Biochemist: The target is an alcohol dehydrogenase-like C-terminal domain-containing protein from leotiomyceta.

Target sequence: MYALALEQNTLRLEPETTFADSAGLIANLATVISALTIYMGLPKPPVAGTKPPTGKKILVYGGSSAVGGLAVQYATDAGYGVVTTSSAANRSMVEKRNPSHIIDHSRPDEDVIREIRENGPYEGIFDAIGSTTTTQRMVALLRETGGRFFSTSPSPGDEAIPAGIEKLWAGYSETLVSQAAHRELRTWYMDAYLPAALKNGTIWPNPALWLEGGLNSAQKALDLLYGGHISGRKVLINPQE

Starting minibinder: SKEAIVFETLFYVAVFLQLYVNYKNDGDSEKAEKYRKKLKKYLRKLAKFLKKDYNEELAEPIEEMIKAL

Computed backbone of the complex, before any changes:
């Protein structure tokens, strides 16, 4: 079982990038909870374990991404069958999230879209990639039926969205954290779901990494945030300015 | 409880850090400043908690980050 670094009344983070990795995971899971429960309308999963199968499905495009993988897990735990996509190279990683079906997205568009249709219908569609290419695939998927899909990106391909198809996007984690209407959901996340996920270990690294390293590792992770490059740009939080 | 305070603080630090970095990268200085302030608020809460309920040595790196932000 993965354990928090509070076992000895000491907050501990593992080696030099662990705080940043932990913060990334927490923030990405907040994105998933918001996208799937606030915007898509899925019920919450149980705090621990998995609901019995509902017989309903969702599509998560991009199951090997950080956000996509968490979305597969969240929806699976809520009792949904999840159809997702991955490259062949990442398939085994995605299988660990127990999706109902994995489609190789490196194949030609018509093959990918046909296989997605064959495994439907879907209660919801979440594009965890949000690129121009993935937006075009969602449009092609919905061209004959119309419908909506939720995306992680506001812009790529928006001008190519035909009437009858709706691309939805938001600052998902921002909605969860900032709106009073969602106080109960974020409290559930903070007080119940996140603690259980950390103790469960299915979402978190090896517990030995959590029990060692201390706040020296947190300092090193903070130093990387101060001095590092993000997307090839000089640092947003450079103490030197 | 102590545990609840920790998870609340970790949640807000994580989300505000992500929002700060994202808006900073996008060049949205107004939103970046908003979330920089919120991030500092919750980092101060974390530092205070570590000093009070653990030991002062654990809070020192957090206080250094606050000063640099």
């Amino acid at each position: 079982m993965y354990a928090l670094a509070l076992e000895q009344n000491t907050l501990r983070l593992e080696p030099e990038t662990t705080f940043a990795d932990s913060a990334g995971l927490i923030a990405n899971l907040a994105t998933v909870i918001s996208a799937l429960t606030i915007y898509m309308g899925l019920p919450k999963p149980p705090v621990a374990g998995t609901k019995p199968p509902t017989g309903k499905k969702i599509l998560v495009y991009g199951g090997s991404s950080a956000v996509g993988g968490l979305a597969v897990q969240y929806a699976t735990d809520a009792g949904y069958g999840v159809v997702t996509t991955s490259s062949a190279a990442n398939r085994s990683m995605v299988e660990k999230r127990n999706p109902s079906h994995i489609i190789d997205h490196s194949r030609p568009d018509e093959d990918v879209i046909r296989e997605i249709r064959e495994n439907g219908p879907y209660e919801g569609i979440f594009d965890a990639i949000g690129s121009t290419t993935t937006t075009q695939r969602m449009v092609a998927l919905l061209r004959e039926t119309g419908g909506r899909f939720f995306s992680t990106s506001p812009s790529p391909g928006d001008e190519a969205i035909p009437a009858g198809i709706e691309k939805l996007w938001a600052g998902y984690s921002e909605t969860l954290v900032s709106q009073a209407a969602h106080r109960e959901l974020r409290t559930w996340y903070m007080d119940a779901y996140l603690p259980a996920a950390l103790k469960n270990g299915t979402i978190w690294p090896n517990p030995a990494l959590w029990l060692e390293g201390g706040l020296n590792s947190a300092q090193k992770a903070l130093d990387l945030l101060y001095g590092g490059h993000i997307s090839g740009r000089k640092v947003l939080i450079n103490p030197q300015e | 409880s102590k545990e609840a305070i920790v998870f609340e603080t970790l949640f807000y630090v994580a989300v505000f850090l992500q929002l700060y970095v994202n808006y900073k990268n996008d060049g949205d200085s107004e939103k970046a400043e908003k979330y920089r302030k919120k991030l500092k608020k919750y980092l101060r809460k974390l530092a205070k908690f570590l000093k009070k309920d653990y030991n002062e040595e654990l809070a020192e790196p957090i206080e250094e980050m606050i000063k640099a932000l």

Structural biologist: Every structure and binding outcome discussed here is a computational prediction, not a measurement.

Biochemist: The first variant is E8R, in the binder's first helix, where the glutamate rests against target M190. What happens?

Structural biologist: It ranks better and becomes the baseline. Arginine keeps the M190 contact and adds a salt bridge to target D191. Replacing a negative charge with a positive one beside that aspartate probably explains the gain.

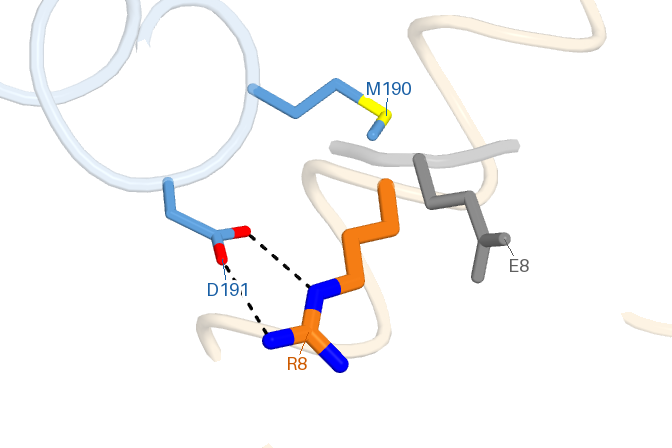
E8R near target M190 and D191, with the old side chain gray, the new one orange and target residues blue. These views use one predicted model apiece and draw its polar contacts as dashes; the discussion ignores those that don't recur across predictions.

Biochemist: And F16Y, in the same helix? The phenylalanine touches target V177.

Structural biologist: The ranking is essentially unchanged, so the baseline stays. Tyrosine meets V177 too, and its hydroxyl seems to add little.

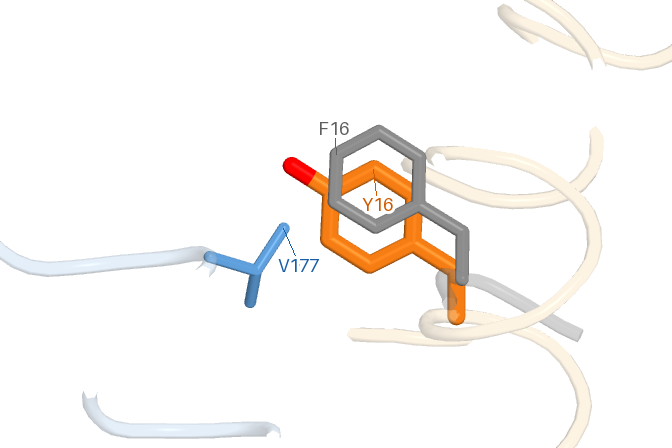
F16Y beside target V177.

Biochemist: What about F11L/L17Q/L50I/L58V? Binder F11 lies against target V177, R186, Y189 and M190, and L58 touches target Y2. L17 and L50 have no consistent partner.

Structural biologist: It ranks far worse, and the model cannot place the binder reliably. Losing the large ring at 11 is a plausible cause, but the four substitutions cannot be separated.

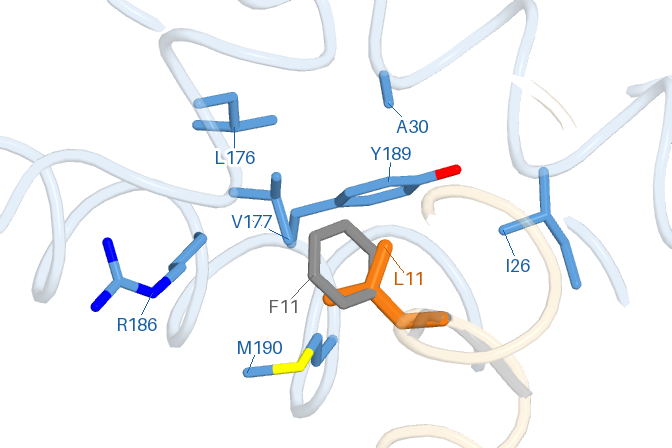
F11L, with the variant overlaid on the earlier pose, among target I26, A30, L176, V177, R186, Y189 and M190.

Biochemist: A4R changes a first-helix alanine with no regular target contact. How does it fare?

Structural biologist: It is computed to be favorable and is carried forward. R4, one turn from R8, also forms a salt bridge with target D191, which the alanine presumably could neither reach nor complement.

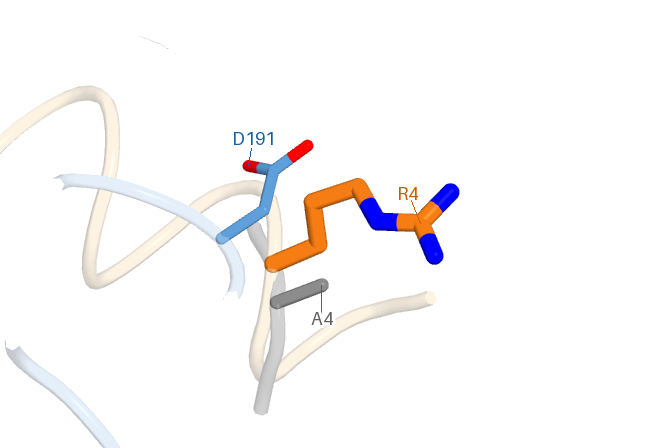
A4R beside target D191.

Biochemist: Next is F7L. That binder ring sits against target L194, P195 and L198.

Structural biologist: This is less likely to bind, by the model. Leucine retains only P195, while binder R4 and F11 lose packing against target D191 and R186, respectively. The smaller side chain probably underfills this hydrophobic patch.

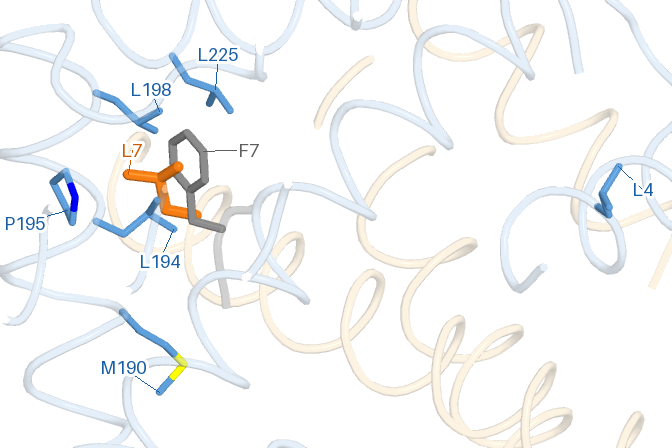
F7L among target L4, M190, L194, P195, L198 and L225.

Biochemist: What does F16I do to the binder position touching target V177?

Structural biologist: The substitution is computed to be strongly unfavorable. Isoleucine loses that contact, although binder Y12 gains a hydrogen bond to target R186. Since tyrosine is tolerated, the position seems to need an aromatic ring's reach. Isoleucine's beta branching may also suit the helix less well.

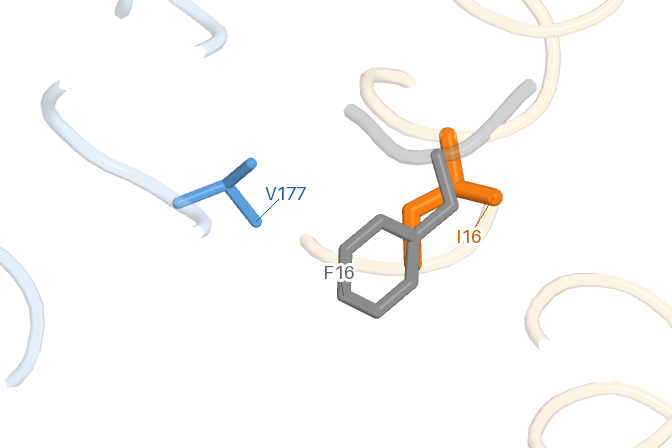
F16I near target V177.

Biochemist: Then V6L/F16Y/E56P. Binder V6 touches target L6, F16 touches target V177, and E56, in the third helix, has no lasting partner.

Structural biologist: Together they rank better, and all three enter the baseline. Y16 keeps V177, while the new leucine and proline make no regular target contact, so the contacts don't explain the gain. F16Y alone was neutral earlier, but no single substitution can be credited.

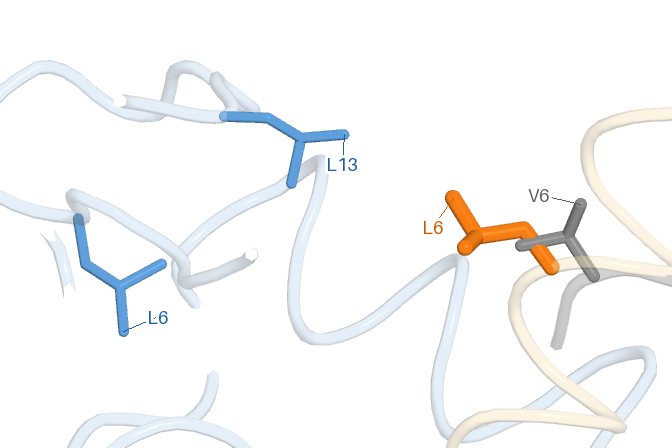
V6L near target L6 and L13.

Biochemist: How about V15S? This first-helix valine nestles against target S173 and V177.

Structural biologist: It ranks worse. Serine keeps V177 but loses S173, and binder F11 leaves target L176. A new hydrogen bond from binder Y35 to target S178 evidently doesn't compensate, which suggests that position 15 needs nonpolar bulk.

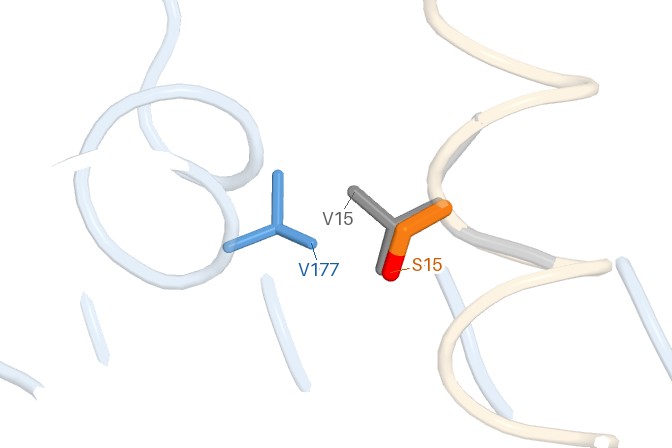
V15S beside target V177, with the old binder overlaid on the new pose.

Biochemist: E64K reverses a third-helix charge that has no consistent target partner. Does that matter?

Structural biologist: The computed effect is neutral, and the baseline stands. Lysine finds no partner either.

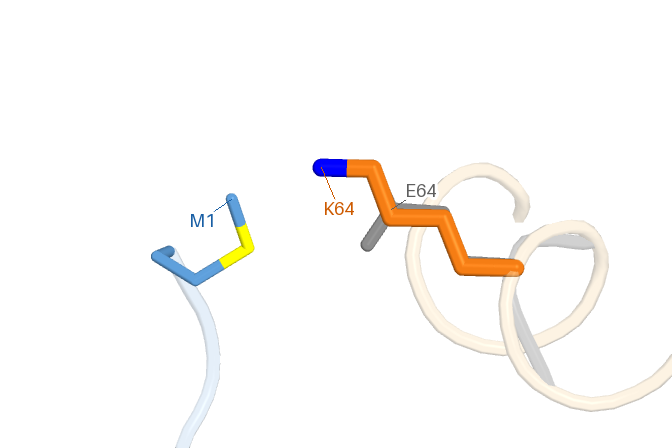
E64K near target M1, with the old binder overlaid on the new pose.

Biochemist: And R44K, in the second helix, where the arginine doesn't engage the target?

Structural biologist: It ranks about the same and isn't kept. Lysine preserves the charge and likewise stays clear of the interface.

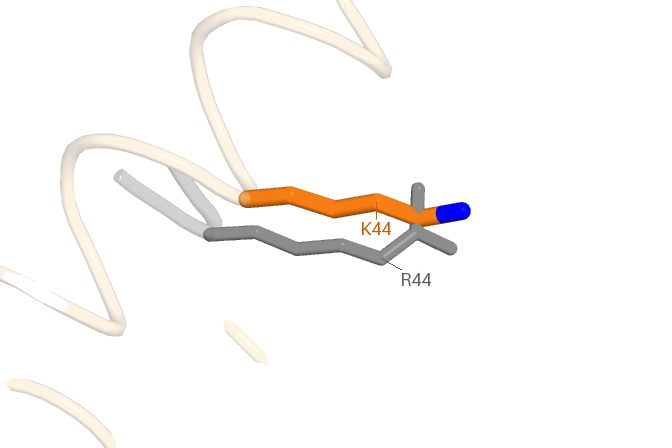
R44K, with no target residue close enough to be drawn.

Biochemist: Now Q18F/L19F/N25G/A68S. Binder Q18 touches target A27 and hydrogen-bonds to S173, and L19 rests on target E174. N25 and A68 lack regular contacts.

Structural biologist: By the model, this is much less likely to bind, and the binder sits differently. F18 meets target G24 and A27 without the hydrogen bond, and F19 spreads over target S173, E174 and V177. G25 and S68 only graze the target. Bulky rings may suit this partly polar patch poorly, though glycine could also weaken the helix.

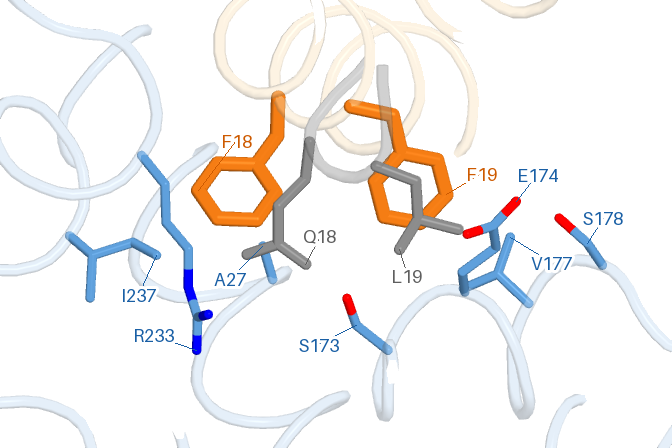
Q18F and L19F among target A27, S173, E174, V177, S178, R233 and I237.

Biochemist: What of V15S/D26N/A32S? Of these binder residues, only V15 regularly touches the target, at S173 and V177.

Structural biologist: The combination is computed to be unfavorable. N26 and S32 gain no partners, and the contact changes repeat those of V15S alone, making that substitution the likely cause.

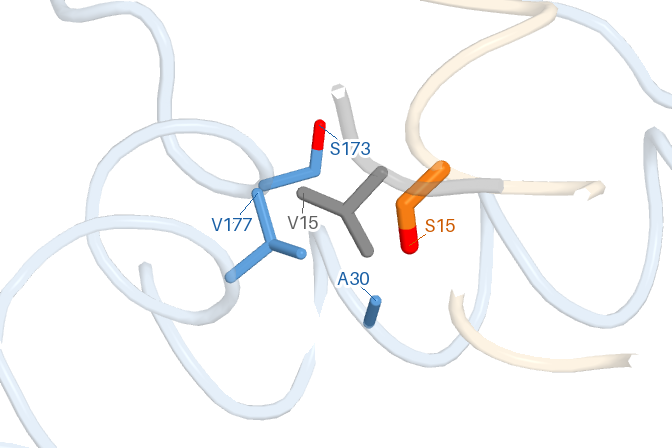
V15S among target A30, S173 and V177.

Biochemist: And F7L/L19F/A68S? Binder F7 covers target L194, P195 and L198, L19 meets target E174, and A68 has no steady partner.

Structural biologist: This ranks far worse. L7 loses L194, F19 again spans S173, E174 and V177, and S68 stays unengaged. Binder F11 slips off target L176 and R186 and onto I26, while V15 leaves target S173. F7L was already unfavorable alone, and crowding by L19F may add to the cost.

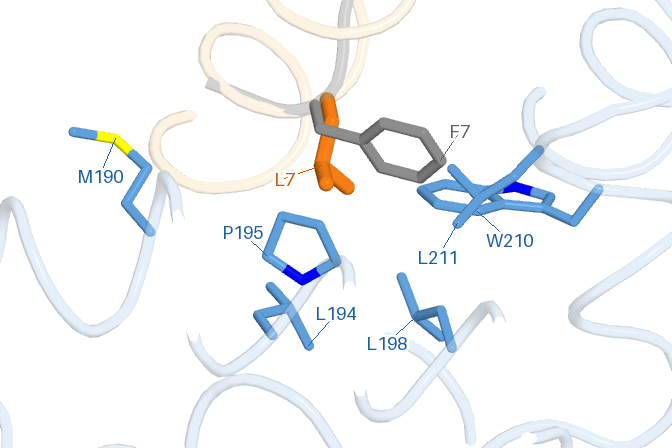
F7L among target M190, L194, P195, L198, W210 and L211, with the old binder overlaid on the new pose.

Biochemist: Consider E3D/V21E/S29T/E64K. Binder V21 just brushes target V235, and the others have no consistent contact.

Structural biologist: This variant is more likely to bind, by the model, and becomes the baseline. D3 touches target A218 and K64 forms a salt bridge with target E16, while E21 and T29 have no regular partners. As the binder shifts, its A14 reaches target A27, L17 meets A20, and Q18 hydrogen-bonds to N28. That new seating may explain the gain. E64K alone was neutral, so the credit belongs to the set.

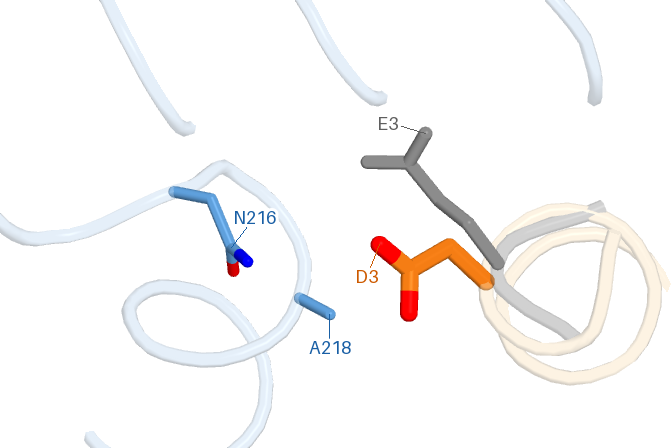
E3D near target N216 and A218, with the old binder overlaid on the new pose.

Biochemist: What happens with L10K, where the first-helix leucine lies against target L225?

Structural biologist: It ranks worse and is dropped. Lysine moves to target F19 and Y226, making a backbone hydrogen bond with the latter. Binder D3 and L6 lose target A218, and L6 also loses L222. A charge probably fits poorly among these hydrophobic residues.

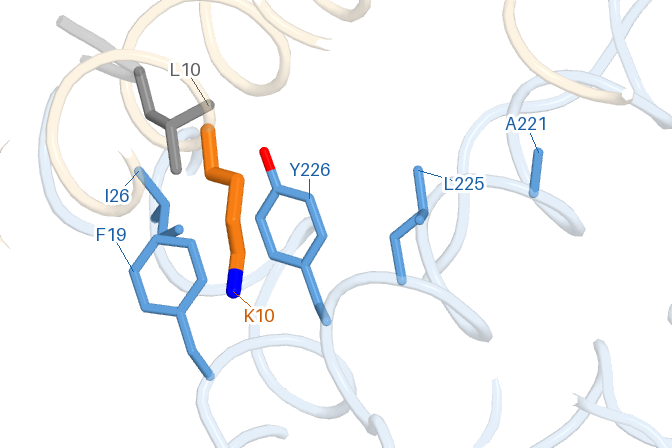
L10K among target F19, I26, A221, L225 and Y226.

Biochemist: Which design is best overall?

Structural biologist: The one carrying E3D/A4R/V6L/E8R/F16Y/V21E/S29T/E56P/E64K. It ranks far better than the start, with a confidently predicted interface.

Final sequence: SKDRILFRTLFYVAVYLQLYENYKNDGDTEKAEKYRKKLKKYLRKLAKFLKKDYNPELAEPIEKMIKAL

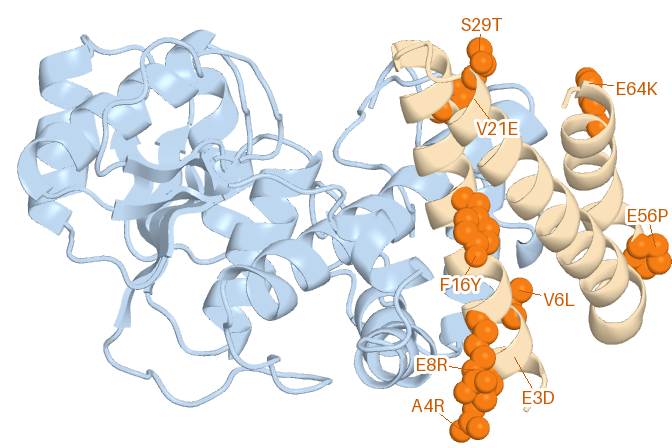
The final complex, with the target pale blue, the binder pale orange and side chains that differ from the start as orange spheres.

Biochemist: So what does this target want from a binder?

Structural biologist: The predictions favor a first helix with a hydrophobic face: phenylalanine at 7 against target L194, P195 and L198, leucine at 10 against L225, valine at 15 against S173 and V177, and an aromatic ring at 16 against V177. Binder F11 also looks central, though it was never changed alone.

Around that face, they favor arginines at 4 and 8 for target D191. The best model also has binder Q18 hydrogen-bonding to target N28 and S173, binder Y23, K31 and Y35 engaging target E174, and K64 pairing with target E16, although their individual worth is unestablished.

The predictions argue against shrinking the rings at 7 or 16, placing serine at 15 or lysine at 10, and, less certainly, shrinking 11 or adding phenylalanine at 18 or 19.